# Recognition of an Ahrensia Zn-dependent protease by a designed nanobody

The target was a Zn-dependent protease from Ahrensia, possibly a single domain of it, and the binder was a nanobody (VHH). All structures and outcomes described here were computed rather than measured, and real binding may differ.

Target sequence: MAIEDTTKDWADRFAPDITTLEGIAHLAYAALPQEFRTLTANVPIHISEFPSEDITDDLGLESPFDILGLFEGEGASGKWTPGKKSSGNKLTLFRRAILDYWCENDETLHDIITHIIINELGMHYGLSEIQIADIENALD

Starting design: DVQLQESGGGLVQAGGSLRLSCAASGSLSSFNSVGWWRQAPGKEREFVARIFRNRNRNLADSVKGRFTISIDSAENTLALQMNRLKPEDTAVYYCFAADEGEYWGQGTQVTVSS

Co-folded model of the target and the binder:
């Protein structure tokens, strides 16, 4: 590909929007091992620009750019918490943090989003550190 | 192999703070995840906090808002800042790192008196 062709393609482009990241997340999830997808079925994946201030406060984050994704809900074997009323499971990816990480690192958006999905869902669905690492290594 | 060494444990009154550190012989940034688990007498180890290589953090519900986990890349150390400590936080705290295998420190005792 000629340098001029690549430059012209990017000069007229906007950064990937929420809809683009949603599409990437859908494709990334569909490509995961069947056992993992069966375990984590029916978890909606949403994209937001930034986490809420409540989230950054709860996690002790100095910046909304310090988190790329967050699972909320009880997962498969979540610890019972007194007073908790909601049990809906969801994964939210944070567009601005993902793009920031993408700019800093030699990784594709597909790989970045894939790793967030595996780590967040795996953790909350009872996978061990080794099981999570095995899934990540199997995709390489 | 990777060696992990915890420090910073001790006795503290309820409401107090402690900062745990974990020094590693290998680069902490090379692991898929690094973090802390704890074990109270007569109980199984329980998850406390972790940082994934992509910088995402997970904290147990029981410590959210009170504990902060961080990595100092220049010093190659993992830290756990523990604020507003409760007697229920009394446990041996273990540093861990995971990739193809799991590596664990020897543990450091944290005792919170009421």
């Amino acid at each position: 590909m000629a340098i001029e062709d690549t430059t012209k393609d990017w000069a007229d482009r906007f950064a990937p929007d929420i809809t683009t990241l949603e599409g990437i997340a859908h494709l990334a999830y569909a490509a995961l091992p069947q056992e993992f997808r069966t375990l984590t079925a029916n978890v909606p994946i949403h994209i937001s620009e930034f986490p809420s201030e409540d989230i950054t406060d709860d996690l002790g984050l100095e910046s909304p750019f310090d988190i790329l994704g967050l699972f909320e809900g009880e997962g498969a074997s979540g610890k019972w918490t007194p007073g908790k009323k909601s049990s809906g499971n969801k994964l939210t990816l944070f567009r601005r943090a993902i793009l920031d990480y993408w700019c800093e690192n030699d990784e594709t958006l597909h790989d970045i989003i894939t790793h967030i999905i595996i780590n967040e869902l795996g953790m909350h669905y009872g996978l061990s550190e080794i099981q999570i690492a095995d899934i990540e290594n199997a995709l390489d | 192999d990777v060696q992990l060494q915890e420090s910073g444990g001790g006795l503290v009154q309820a409401g107090g703070s402690l900062r745990l550190s974990c020094a590693a012989s290998g680069s902490l940034s090379s692991f898929n995840s690094v973090g802390w688990w704890r074990q109270a007498p007569g109980k199984e180890r329980e998850f406390v906090a972790r940082i994934f290589r992509n910088r995402n953090r997970n904290l147990a519900d029981s410590v959210k808002g009170r504990f902060t986990i961080s990595i100092d890349s220049a010093e190659n150390t993992l830290a756990l800042q523990m604020n507003r400590l409760k007697p229920e936080d009394t446990a041996v705290y273990y540093c861990f790192a995971a990739d193809e295998g799991e590596y664990w420190g020897q543990g450091t005792q944290v005792t919170v008196s009421s």

Residues are numbered sequentially along each chain, not by an antibody convention. The starting design made most of its contacts through CDR2. Its Arg55 formed salt bridges with target Asp100 and Glu104, Asn54 lay against target Tyr101, and Phe52 against target Asn119. Binder Asn56 and Asn58 hydrogen-bonded to target Glu120, while Phe47, Arg50 and Asn58 gathered around target Met123.

All three binder loops met at target Glu129, which received a hydrogen bond from Ser33, a salt bridge from Arg50 and a packing contact from Phe96. Beside it, binder Glu102 rested on target Ile130. Each candidate was made from, and compared with, the best design so far, called the reference.

1. The first candidate combined Arg55Gly in CDR2 with Gly101Glu in CDR3. It ranked lower than the starting design and could not be placed on the target with confidence. Arg55 had lain against target Leu68 and Tyr101 besides forming its salt bridges, whereas Gly101 had only grazed target Ile130. Loss of the arginine seemed the likelier cause, although this candidate did not separate the mutations.

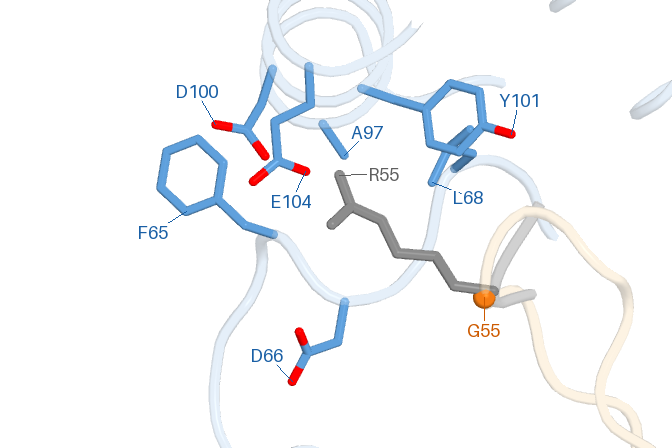
Arg55Gly laid onto the reference pose near target Asp100, Tyr101 and Glu104, with the old side chain gray, the new one orange and target residues blue. Throughout, dashed lines are the polar contacts of just the one model drawn; only those that persist from model to model count as bonds in the text.

2. Ser33Asp, in CDR1, was predicted to be strongly deleterious. The serine had hydrogen-bonded to target Glu129, and with aspartate no reliable binding mode emerged. Replacing a hydrogen-bond donor with a carboxylate probably set two negative charges against each other.

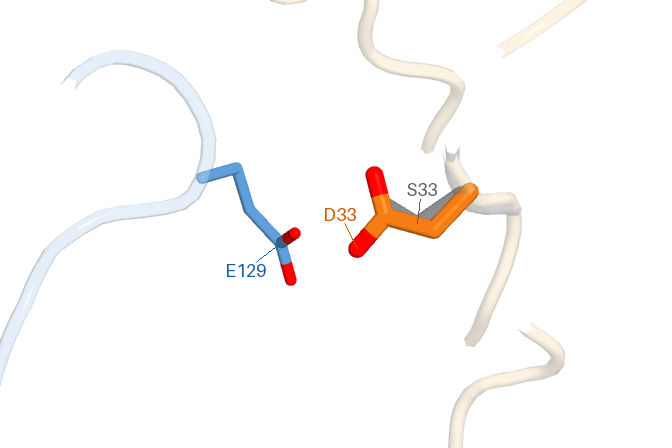
Ser33Asp laid onto the reference pose beside target Glu129.

3. With the CDR2 mutations Phe52Ser and Arg57Met, the candidate ranked higher and became the reference. Met57 settled against target Leu61, which the arginine had scarcely reached, a plausible gain in hydrophobic fit. Ser52 gave up most of the phenylalanine's contact with target Asn119, perhaps making room for binder Arg50, which now hydrogen-bonded to that residue. Binder Arg53 also gained contact with target His115 and a salt bridge to target Glu136, while Arg55 and Asn58 lost some packing. Neither mutation could be credited alone.

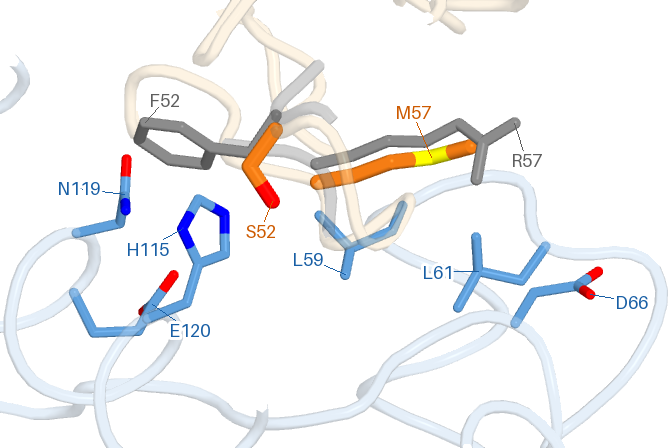
Phe52Ser and Arg57Met with target Leu61, Asp66, His115 and Asn119.

4. Asn54Ser, in CDR2, ranked lower. In the reference, Asn54 touched target Leu68, Tyr101 and His115, but serine reached only Tyr101. Salt bridges from binder Arg53 to target Glu136 and from binder Arg55 to target Glu104 also disappeared, suggesting that the smaller residue left the loop less well seated.

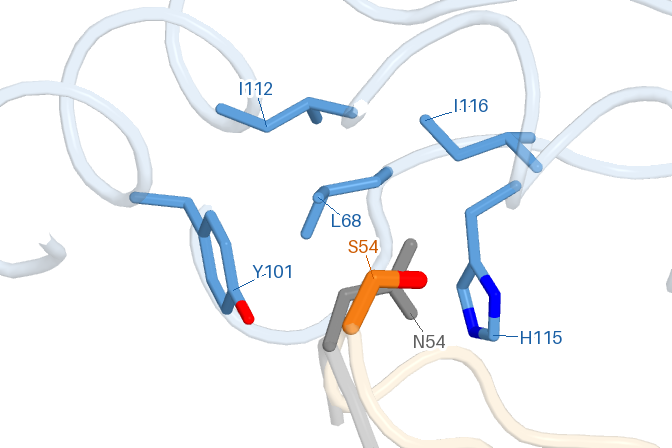
Asn54Ser among target Leu68, Tyr101 and His115.

5. At the same position, Asn54Tyr was predicted to be beneficial and was carried forward. The tyrosine gave up target Leu68, kept Tyr101 and His115, and extended to Ile112 and Glu107, forming a hydrogen bond with the latter. A large ring with a polar tip appeared to suit this partly hydrophobic site. Elsewhere, binder Asn32 gained contacts with target Ala133 and Asn137, and Ser52 closed on target Asn119, although Arg53 released target His115 and Glu136.

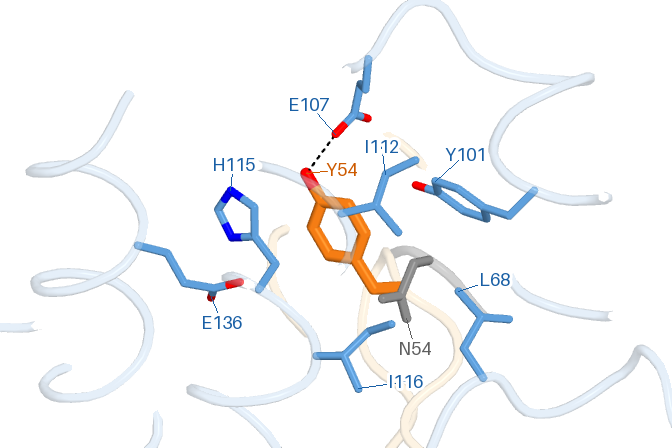
Asn54Tyr among target Tyr101, Glu107, Ile112 and His115.

6. Pairing Arg53Tyr in CDR2 with Phe96Ala in CDR3 gave a candidate that ranked far lower. Arg53 had made a backbone hydrogen bond to target Tyr101, whereas Tyr53 lay against target His115 and hydrogen-bonded to it. Ala96 had no consistent contact where the phenyl ring had covered target Glu129. Binder Trp37 and Arg50 gained packing on that glutamate, but may have been poor substitutes for the ring. Either mutation could have contributed.

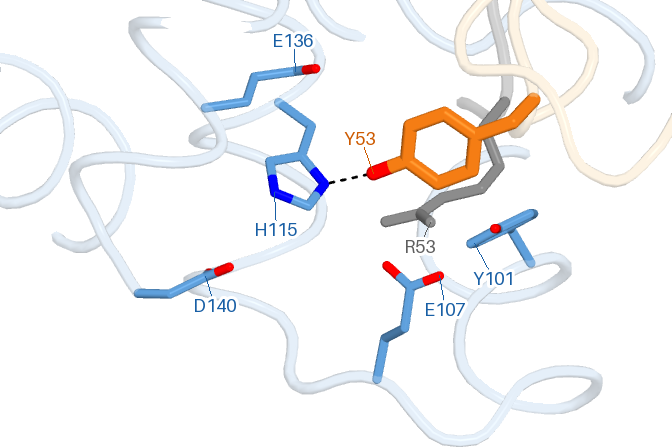
Arg53Tyr near target Tyr101, Glu107, His115 and Glu136.

7. Gly101Glu alone was predicted to be neutral, and the reference was retained. Like the glycine, the glutamate only brushed target Ile130. Binder Asn32 lost its contacts with target Ala133 and Asn137, perhaps offset by new ones from binder Glu100 to target Asn137 and from Ala98 to target Glu129. Although the reference had since changed, this pointed to Arg55Gly as the damaging mutation in the first candidate.

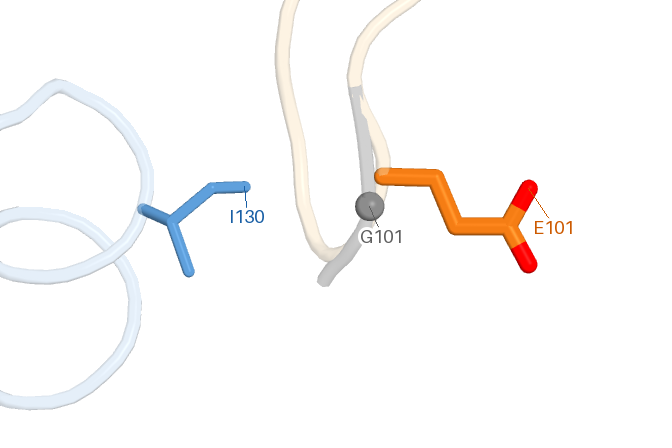
Gly101Glu beside target Ile130.

8. The candidate bearing Arg50Gly in CDR2 ranked far lower, and its position on the target was uncertain. Arg50 had combined a hydrogen bond to target Asn119, packing on Met123 and a salt bridge to Glu129. Glycine could supply none of these, so the mutation probably removed a central anchor.

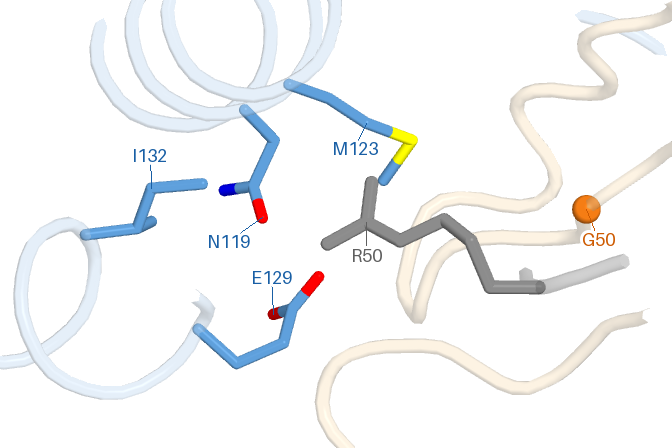
Arg50Gly with target Asn119, Met123 and Glu129.

9. For Arg50Lys, the prediction was strongly deleterious. Lysine preserved the hydrogen bond to target Asn119 and the salt bridge to Glu129, but not the packing on Met123. Binder Ser52, Arg55 and Asn56 lost contacts as well. Positive charge thus seemed insufficient, and the site may depend on arginine's longer reach and flat guanidinium group.

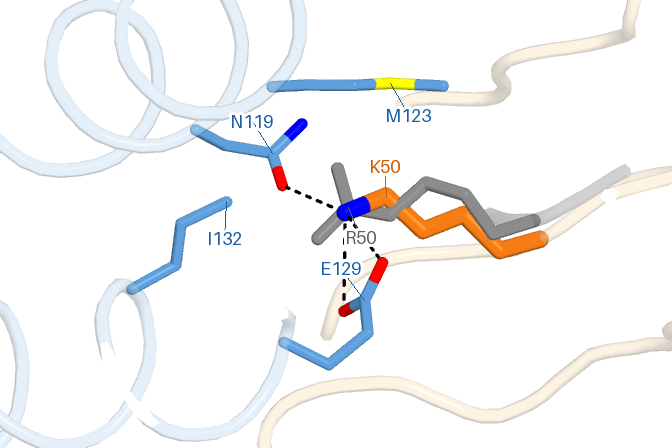
Arg50Lys with target Asn119, Met123 and Glu129.

10. Asn32Thr in CDR1 and Asn56Phe in CDR2 together ranked far lower, yielding no dependable model of the complex. Asn32 had touched target Ala133 and Glu136 and hydrogen-bonded to Asn137. Asn56 had fitted against target Asn119 and Glu120, with hydrogen bonds to Glu120 and the Ile116 backbone. A phenyl ring cannot make those bonds and may have been too bulky, though the threonine could also have done harm.

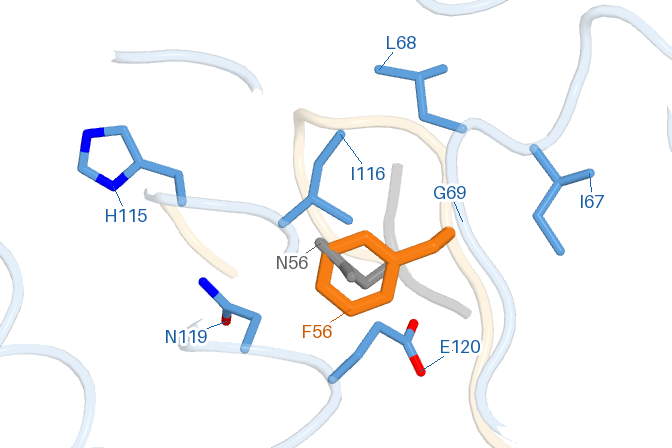
Asn56Phe among target Ile116, Asn119 and Glu120.

11. The combination of Asn32Pro in CDR1 and Asp99Arg in CDR3 was predicted to be strongly deleterious, and the binder found no well-defined orientation. Proline lacked the amide with which Asn32 could bond to target Asn137, and may have distorted the loop. Arginine reversed the charge at a position loosely adjoining target Ile130, Ala133 and Asn137. Their separate effects remained unknown.

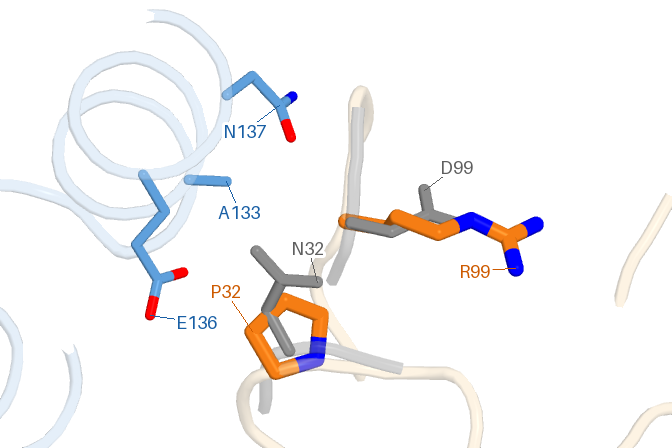
Asn32Pro and Asp99Arg near target Ala133, Glu136 and Asn137.

12. Arg55Gln, in CDR2, ranked far below the reference. The arginine had formed salt bridges with target Asp100 and Glu104, hydrogen-bonded to the Phe65 backbone and lain along Asp66, Leu68 and Tyr101. Glutamine kept only a faint contact with target Asp66, and new hydrogen bonds from binder Asn56 to the target backbone did not compensate. In line with the first candidate, this acidic patch appeared to favor a long, positively charged side chain.

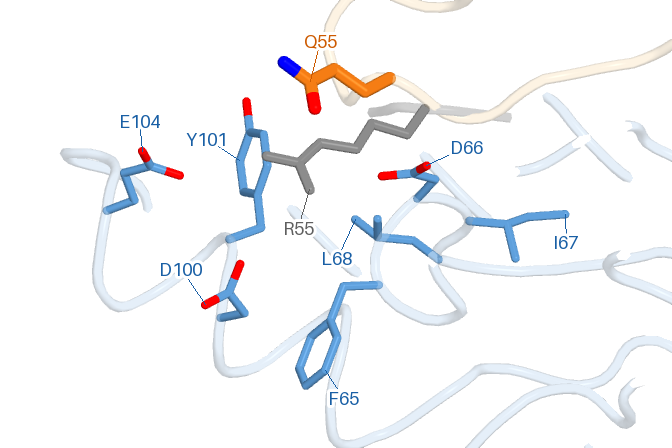
Arg55Gln with target Asp66, Asp100, Tyr101 and Glu104.

13. In CDR3, Glu102Asp was predicted to be strongly deleterious. Glutamate had rested on target Ile130, which aspartate, one methylene shorter, hardly reached. Binder Asn32 and Ser52 also lost contacts. Since the charge was unchanged, side-chain length was probably what mattered.

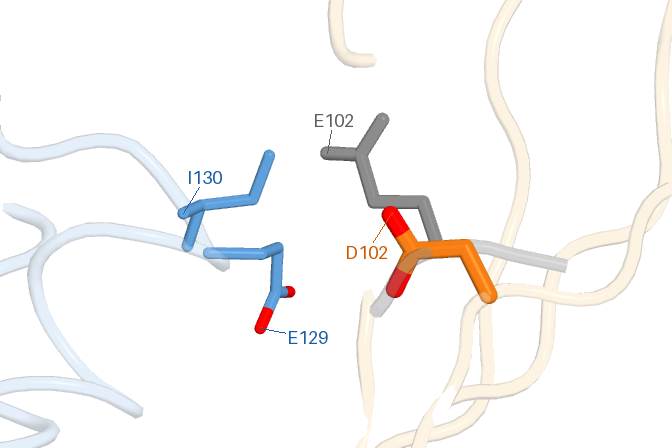
Glu102Asp beside target Glu129 and Ile130.

14. The Phe96Tyr candidate ranked lower. The ring stayed against target Glu129 and its hydroxyl added a hydrogen bond there, while binder Asn32 lost its bond to target Asn137. These contacts did not clearly explain the result. One possibility is that burying another polar group beside an already well-partnered glutamate cost more than it returned.

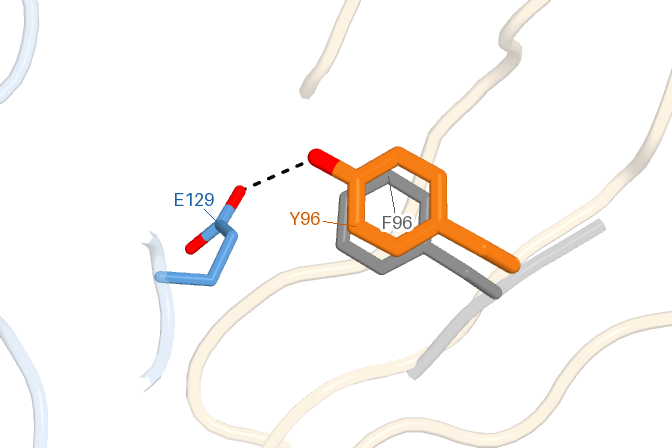
Phe96Tyr beside target Glu129.

15. Ala98Gly, in CDR3, ranked far lower. Alanine's marginal contact with target Glu129 vanished, along with contacts from binder Asn32 to target Ala133 and Asn137 and from Ser52 to target Asn119. The direct loss was small for so large an effect, so added loop flexibility may have contributed.

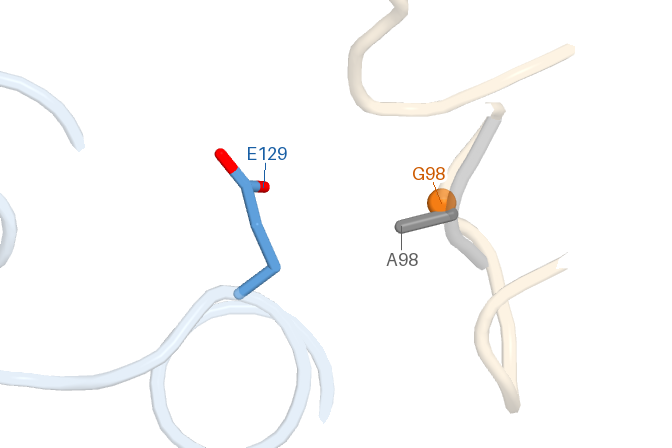
Ala98Gly near target Glu129.

16. Phe96Asn was predicted to be strongly deleterious. Asparagine only skimmed target Glu129, which the ring had covered, and binder Asn32 and Ser52 again lost contacts. Taken with the alanine and tyrosine candidates, this suggested a preference for a large, nonpolar side chain at position 96.

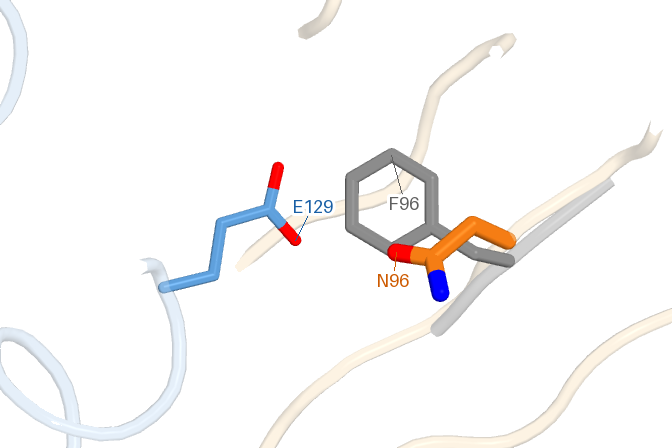
Phe96Asn beside target Glu129.

17. With Ala98Val, the candidate ranked far higher and became the reference. Where alanine had just reached target Glu129, valine packed against both Glu129 and Ile130. Its branched side chain probably filled a gap against the target helix and may have steadied CDR3, consistent with the opposite result for glycine. The gain came despite loss of the salt bridge between binder Arg55 and target Asp100.

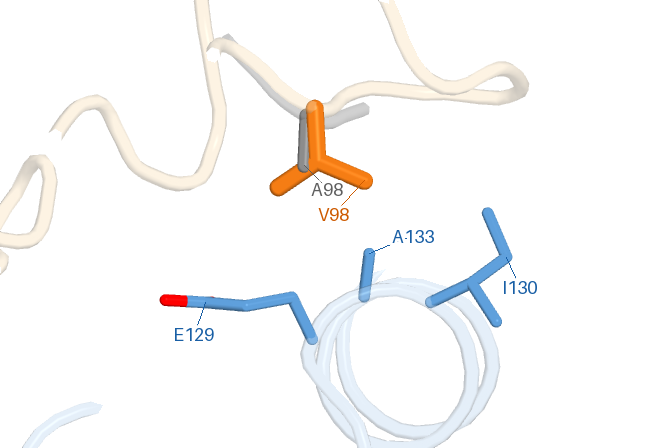
Ala98Val with target Glu129, Ile130 and Ala133.

18. The adjacent CDR3 mutations Asp99Glu and Glu100Ile ranked far lower and were not kept. Both positions touched the target only lightly before and after, with residue 99 leaving target Ile130 and residue 100 leaving target Asn137. Binder Arg55 also lost its packing on target Tyr101. These modest changes did not account for the size of the decline or show which mutation caused it.

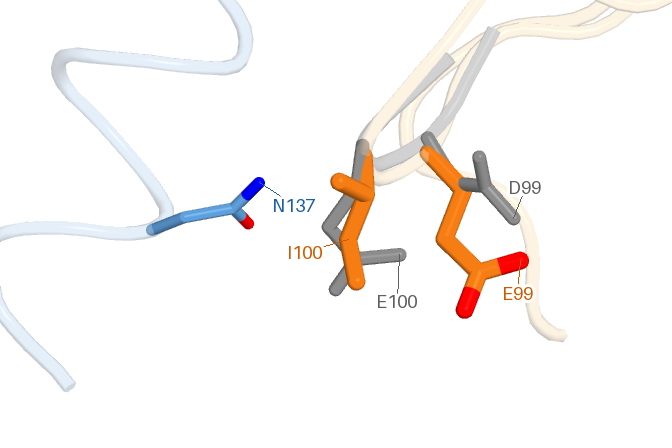
Asp99Glu and Glu100Ile near target Asn137.

The best design overall was candidate 17, carrying Phe52Ser, Asn54Tyr, Arg57Met and Ala98Val. It ranked far higher than the starting design, and its interface was predicted with confidence.

Final design: DVQLQESGGGLVQAGGSLRLSCAASGSLSSFNSVGWWRQAPGKEREFVARISRYRNMNLADSVKGRFTISIDSAENTLALQMNRLKPEDTAVYYCFAVDEGEYWGQGTQVTVSS

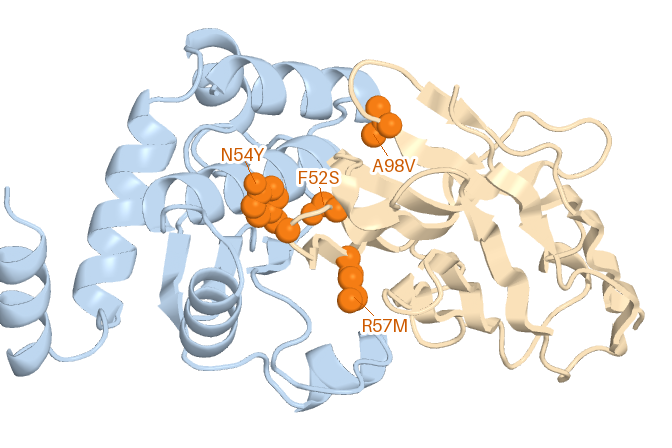
The final complex, with the target pale blue, the binder pale orange and side chains that differ from the start shown as orange spheres.

The predictions favored a binder that surrounded target Glu129 with both polar partners and close packing: a hydrogen-bond donor at position 33, arginine at 50, phenylalanine at 96 and valine at 98. Neighboring target Ile130 was best served by that valine and by the full length of binder Glu102.

In CDR2, they favored arginine at 55 for the acidic patch around target Glu104, and tyrosine at 54 to span target Tyr101, Glu107, Ile112 and His115. Small Ser52 and hydrophobic Met57, the latter facing target Leu61, were favored as a pair. Binder Asn56 and Asn58 supplied hydrogen bonds to target Glu120, and Asn32 to target Asn137, although none of these asparagines was tested alone.

The predictions disfavored an acid at binder position 33, replacement of Arg50 or Arg55, smaller side chains at 54, 96, 98 or 102, and an added hydroxyl at 96. Preserving a charge or adding a hydrogen bond did not by itself secure a design's rank. The gains traceable to single mutations came from larger side chains that reached more of the target while leaving the main polar anchors in place.